# Designing a minibinder for a cyclophilin TM1367-like protein

The target is a cyclophilin TM1367-like domain-containing protein from Nitrososphaerota.

Target sequence: MPLIIEISNKGVIECEIIRHLSPITTTIILRGLPLKDRIHRLGENLIYVETGLTIGAEKQRSRFKRGEMAYLTSNGSVCIFINDSAPISAMNPIGVVKSNLQLAESAQTGAVMILRHIN

Starting minibinder: MLSAEDRLVLAMAVHKVSEDAATPEEFDRLIDAEIERLIAAERRGLAPGRASRRALREYVRRLLARQ

Predicted structure:
Amino acid sequence: MPLIIEISNKGVIECEIIRHLSPITTTIILRGLPLKDRIHRLGENLIYVETGLTIGAEKQRSRFKRGEMAYLTSNGSVCIFINDSAPISAMNPIGVVKSNLQLAESAQTGAVMILRHIN
Amino acid sequence: MLSAEDRLVLAMAVHKVSEDAATPEEFDRLIDAEIERLIAAERRGLAPGRASRRALREYVRRLLARQ
């Protein structure tokens, strides 16, 4: 399922939600779009948005590569990995970035991020 | 000893609150609210094995001391 991440005044990041990775999680997230927040960063490893959703563990992995997307159940965040991670936390895998991930790396503090359907 | 997940979500909380808080008193209030949110997630089964409130607060102090 293709989605975009729109970063104010910067452009769009193309994403693909892969339902079979986490069927329940991906369904709930897709129904909850659009998701809008200021860009949150954790160092050089990931960016994230808090969704306000309540979703339990599903097919979790603890290792993710640059461009992978996952949902962290304990604080309700959709995370996008901008560097490969060491094992950090079990998360529900939900998809991948397809293009333009570098826009997230270069976005300034306070930039608004919108995860939304293409149409 | 905090789990990898507890360390992650506390680092996320500290980072977020540091961006939002204008004063040390506001930081303390906001970080305590974040910790209560994390504890509530454990009670709801979303974060099994989460450390106690006291342990989470102590780790926050350690994160701040490293800055």

Every structure and binding outcome here is a computer prediction, not a laboratory measurement.

## The surface around target Y48 and S74

Should I expect M12V, in the binder's first helix, to leave binding intact or change it?

Prediction: Change it, much for the worse. M12 rests against target Y48, L72 and N75, and its backbone hydrogen-bonds to Y48. With valine, the model cannot place the binder reliably. The short, branched side chain probably cannot fill the space that flexible methionine reaches. The starting design remains the baseline, the best so far.

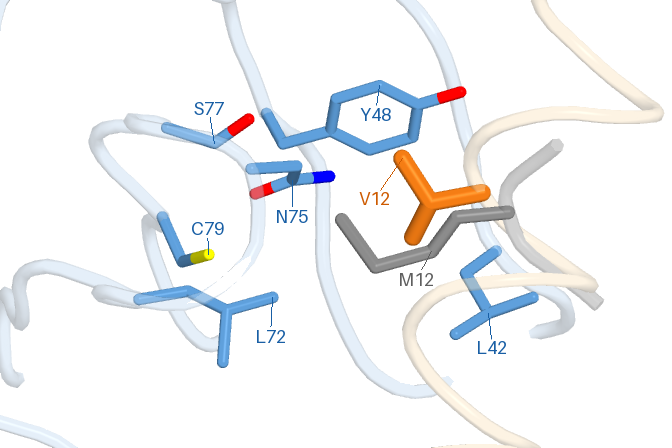
M12V near target L42, Y48, L72 and N75, with the old side chain gray, the new one orange and target residues blue. The close-ups each come from a single predicted structure, whose polar contacts are dashed; the text goes by what most predictions agree on, which may be fewer bonds.

Suppose E5D were present in helix 1. Would this become a poorer binder?

Prediction: No, a far better one. E5 hydrogen-bonds to target S74 and lies against S89. D5 keeps these contacts and also hydrogen-bonds to S89, while binder R50 loses its bond to S74. The shorter side chain seems to hold its carboxylate at a good distance from the serines. E5D joins the baseline.

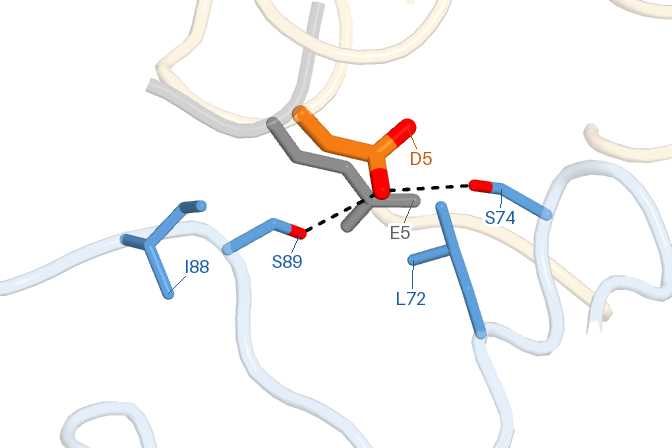
E5D beside target L72, S74, I88 and S89.

In the model, does A41S, in helix 2, tighten or loosen the complex?

Prediction: It loosens the complex. A41 only grazes target S74, whereas serine hydrogen-bonds to that residue's backbone. The new bond may not repay the cost of taking a polar group out of water. Alanine stays.

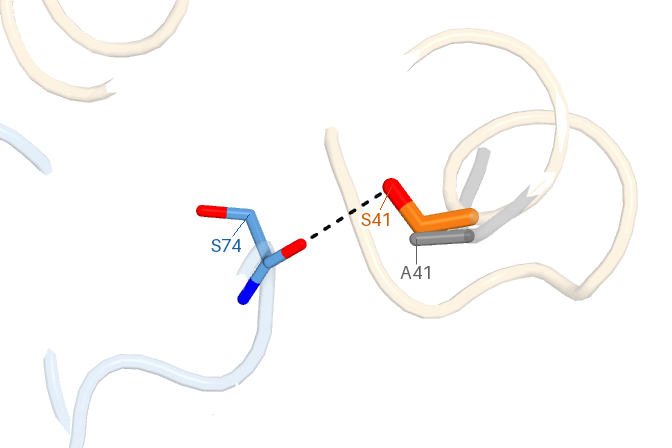
A41S next to target S74.

## Helix 1 and the target's strands

Should I expect H15E to leave binding intact or change it?

Prediction: Change it, for the better. In the baseline, H15 just brushes target R41, and E15 lightly touches R41 and L42. A negative charge may suit the arginine's surroundings, but no salt bridge appears and the contacts explain little. H15E is carried forward alongside E5D.

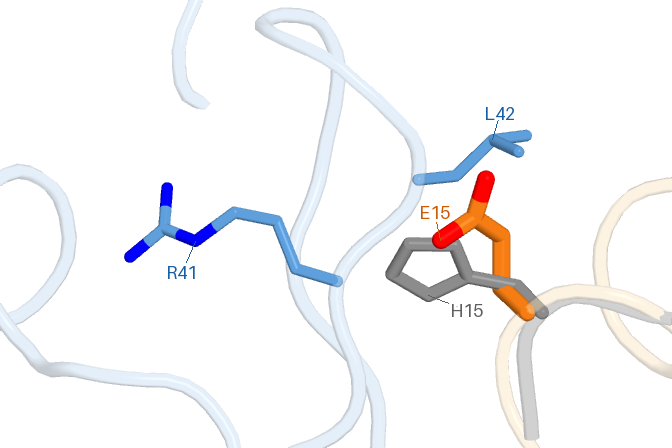
H15E beside target R41 and L42.

Suppose K16Y were present. Would this become a poorer binder?

Prediction: Yes, a much poorer one. K16 lies against target H40 and E50 and forms a salt bridge with E50. Tyrosine only skims R38, H40, Y48 and E50. Binder E15 gains a hydrogen bond to the backbone of target G43, but binder V9 and R37 lose their contacts with target N75. Removing the positive charge beside E50 is a likely cause, and lysine is retained.

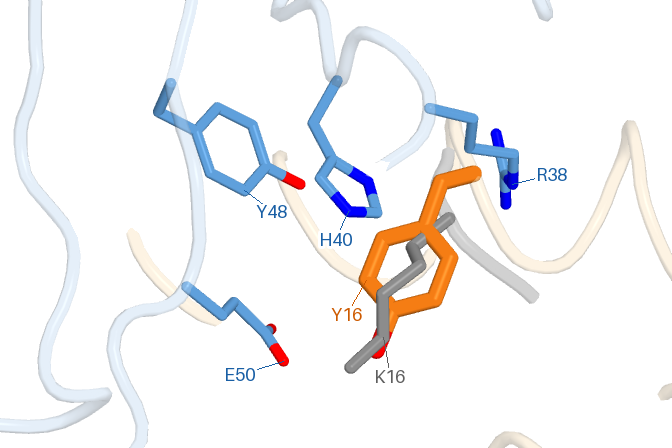
K16Y among target R38, H40, Y48 and E50.

Does E19D tighten or loosen the modelled complex?

Prediction: Neither; it holds about as well. E19 rests on target T109, while the shorter aspartate makes only glancing contact with T109 and H40. That packing appears to contribute little, and the baseline keeps E19.

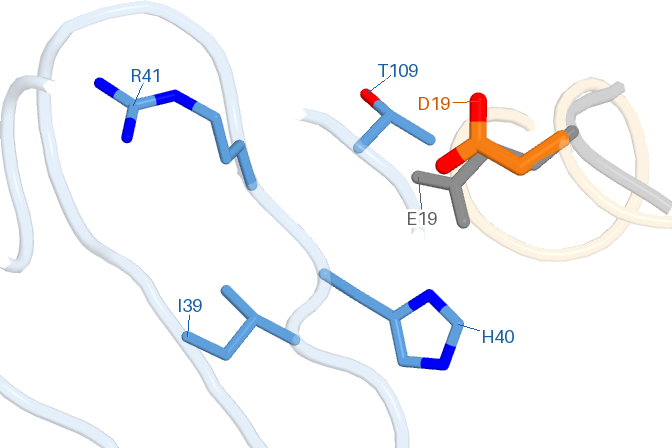
E19D near target H40, R41 and T109.

Should I expect E19N to leave binding intact or change it?

Prediction: Leave it intact. Neutral asparagine trades the packing on target T109 for a light touch on T109 and R38. Nearby, binder E15 gains hydrogen bonds to target H40 and Y48, with no net benefit. Position 19 seems to require neither glutamate's length nor its charge. The substitution is not adopted.

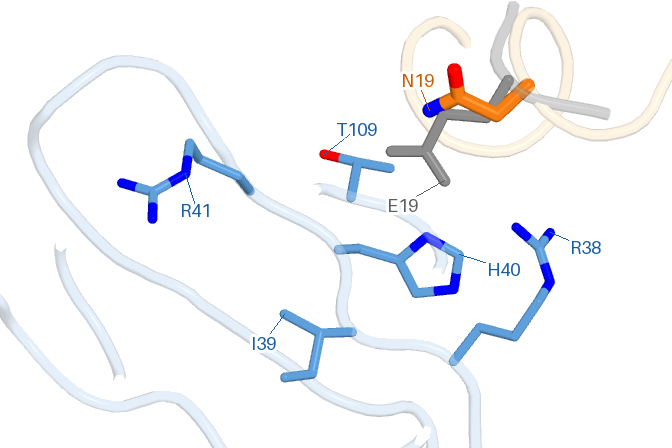
E19N near target R38, H40 and T109.

Suppose D5H were present. Would this become a poorer binder?

Prediction: Yes, a poorer one. Histidine preserves aspartate's hydrogen bonds to target S74 and S89 and adds packing against L72. Other contacts shift: binder M12 reaches target L42, but binder L8, V9 and K16 lose their packing on target I88, N75 and E50, respectively. The bulkier ring may alter how the helix sits, which fits aspartate also outperforming the longer glutamate. D5 stays.

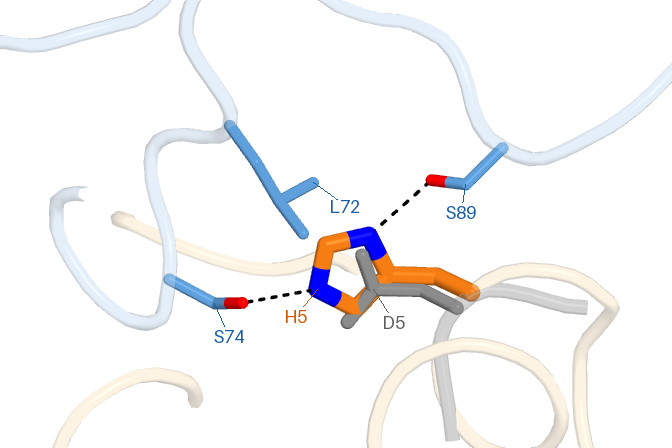
D5H beside target L72, S74 and S89.

In the model, does K16E tighten or loosen the complex?

Prediction: It loosens the complex greatly. Glutamate still touches target H40, and it packs against and hydrogen-bonds to Y48. However, lysine's salt bridge with E50 gives way to negative charges close together, and binder V9 and R37 again let go of target N75. Together with the tyrosine result, this suggests that E50 needs a positive partner here. The baseline is unchanged.

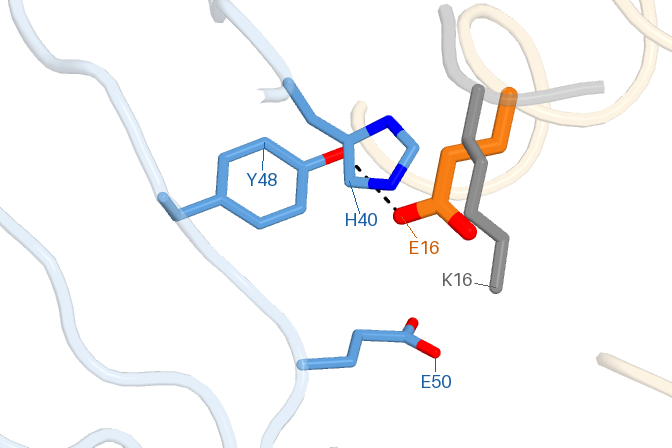
K16E among target H40, Y48 and E50.

Should I expect D20E to leave binding intact or change it?

Prediction: Leave it intact. D20 forms a salt bridge with target R38, while the longer glutamate gives that up and only grazes H40. The bridge may be worth little, as is common for charge pairs exposed to water. D20 remains.

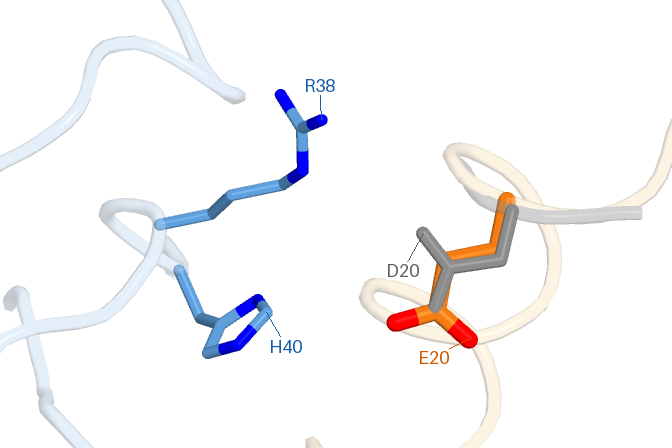
D20E near target R38 and H40.

Suppose D6E were present. Would this become a poorer binder?

Prediction: No, a better one. Neither residue at position 6 makes lasting contact with the target. Elsewhere, binder M12 gains packing on target L42, and binder E15 hydrogen-bonds to the backbone of target G43. The V9 and R37 contacts with target N75 disappear, as does K16's packing on E50, although its salt bridge survives.

Glutamate generally favors helices more than aspartate does, so the benefit may be indirect; the contacts do not settle it. D6E joins E5D and H15E in the baseline.

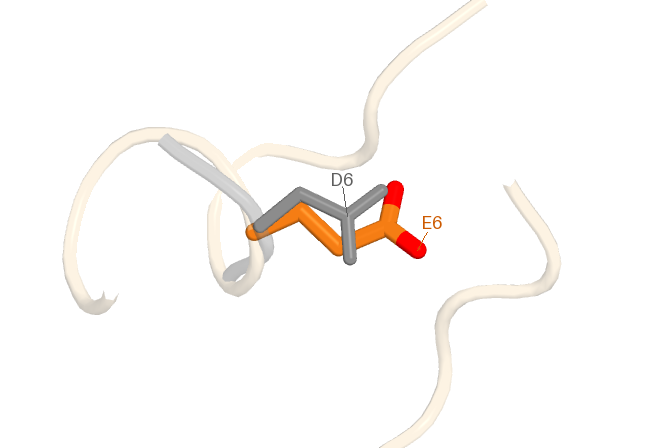
D6E, with no target residue close enough to be drawn.

On this updated baseline, does D20E tighten or loosen the modelled complex?

Prediction: Neither; it is about as tight as before. Once more, the salt bridge to target R38 is replaced by a faint contact with H40. The repeat supports the idea that this bridge is dispensable, and the substitution is set aside.

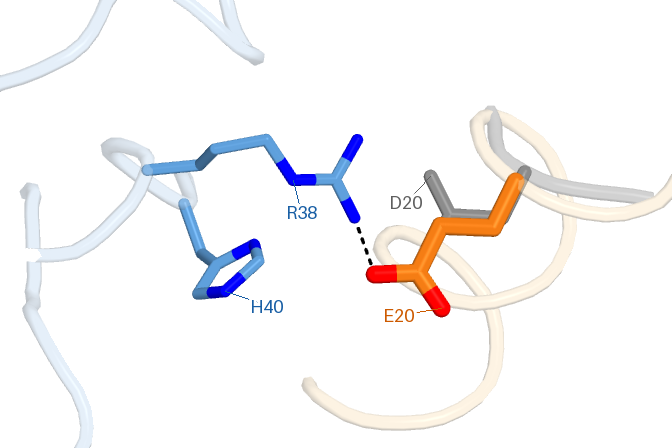
D20E in the updated baseline, near target R38 and H40.

## Helix 2, the loop and target E50

Should I expect R37G, in helix 2, to leave binding intact or change it?

Prediction: Leave it intact. R37 forms a salt bridge with target E50, and glycine has no persistent contact with the target. Binder K16 also pairs with E50, which may make the arginine redundant. With nothing gained, the baseline keeps R37.

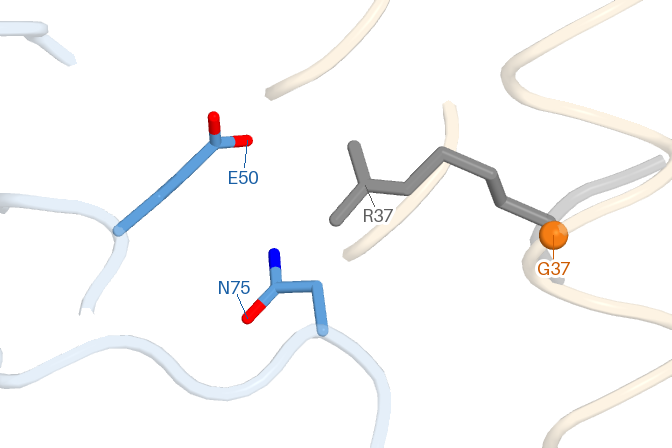
R37G near target E50 and N75.

Suppose P48R were present in the loop after helix 2. Would this become a poorer binder?

Prediction: No, about as good as before. Proline only brushes target S74, whereas arginine reaches out to hydrogen-bond with Q60. Backbone hydrogen bonds also appear from binder A4 and D5 to target S89, and from binder L46 to target S74. Perhaps the loss of proline's rigidity offsets these additions. P48 stays.

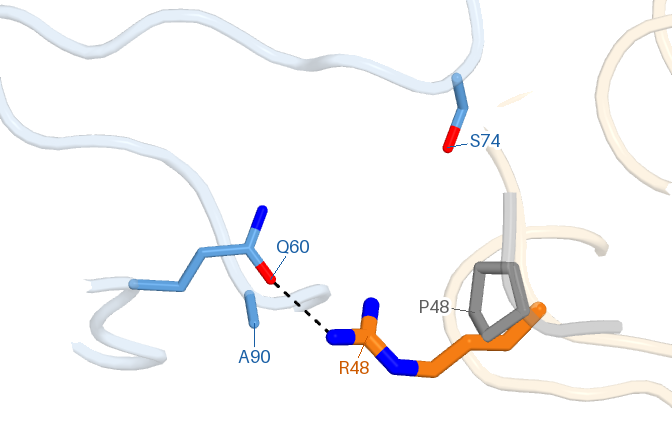
P48R near target Q60, S74 and A90.

In the model, does A41K tighten or loosen the complex?

Prediction: It loosens the complex. Where alanine scarcely meets target S74, lysine presses against it and hydrogen-bonds to the backbone of T73. Binder K16 regains its packing on target E50, but binder R44 loses its hydrogen bond to target T54. Serine also fared worse here despite a new bond, so this spot seems to prefer a small, nonpolar side chain. Alanine is kept.

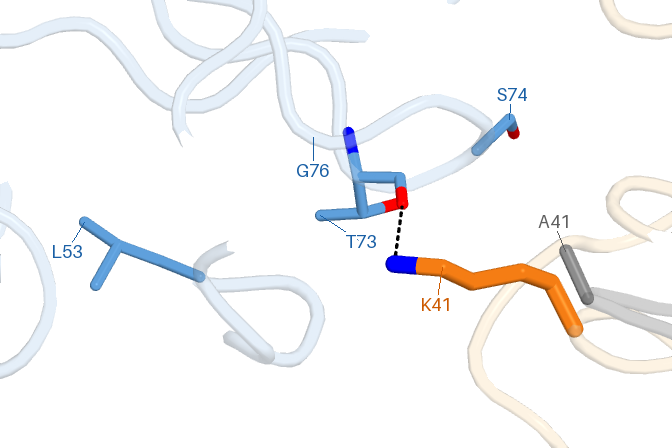
A41K beside target L53, T73, S74 and G76.

Should I expect K16Y, in helix 1 of the current baseline, to leave binding intact or change it?

Prediction: Change it, much for the worse. Tyrosine packs against target H40 as lysine does, but the salt bridge to E50 is gone. Binder M12 and E15 also come away from target L42, and E15 loses its bond to the G43 backbone. Keeping the H40 contact is apparently not enough, which again points to the charge. K16 stays.

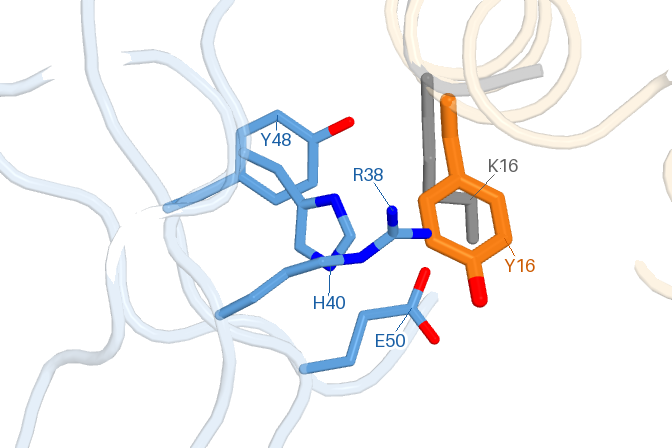
K16Y in the current baseline, among target R38, H40, Y48 and E50.

## The whole interface

The best design carries E5D, D6E and H15E. It is predicted to bind far better than the starting design, and its interface is modelled with confidence.

Final minibinder: MLSADERLVLAMAVEKVSEDAATPEEFDRLIDAEIERLIAAERRGLAPGRASRRALREYVRRLLARQ

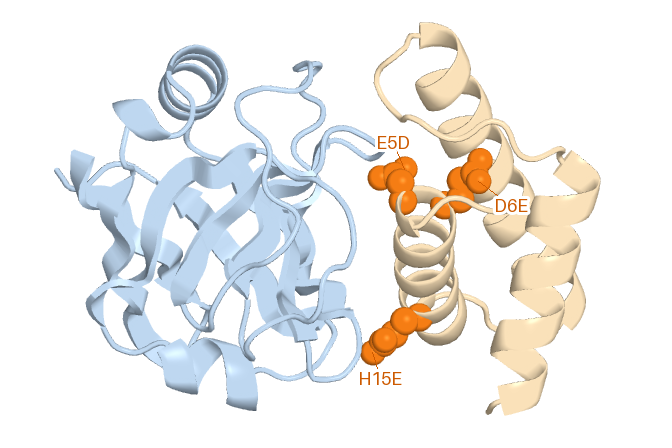
The whole final complex, with the target pale blue, the binder pale orange and the side chains that differ from the start as orange spheres.

## What this target wants from a binder

The predictions favor an interface carried by helix 1. Position 5 does best with a short aspartate that hydrogen-bonds to target S74 and S89. Position 12 favors methionine, whose long hydrophobic side chain lies against target L42, Y48 and L72. Position 16 favors positively charged lysine, paired with target E50. Glutamate is preferred at position 15, where it ends up against target L42 and the G43 backbone, and at position 6, away from the target.

Binder L8 lies against target L72, I88 and S89, and binder R44 and L46 contact target T54, but their importance is untested. Positions 19, 20, 37 and 48 tolerate the substitutions tried, even those that remove a salt bridge.

The predictions argue against valine at 12, tyrosine or glutamate at 16, longer or bulkier residues at 5, and serine or lysine in place of alanine at 41. On this surface, a new hydrogen bond alone is a poor guide to predicted binding, and the size and charge of a side chain at the key positions appear to matter more.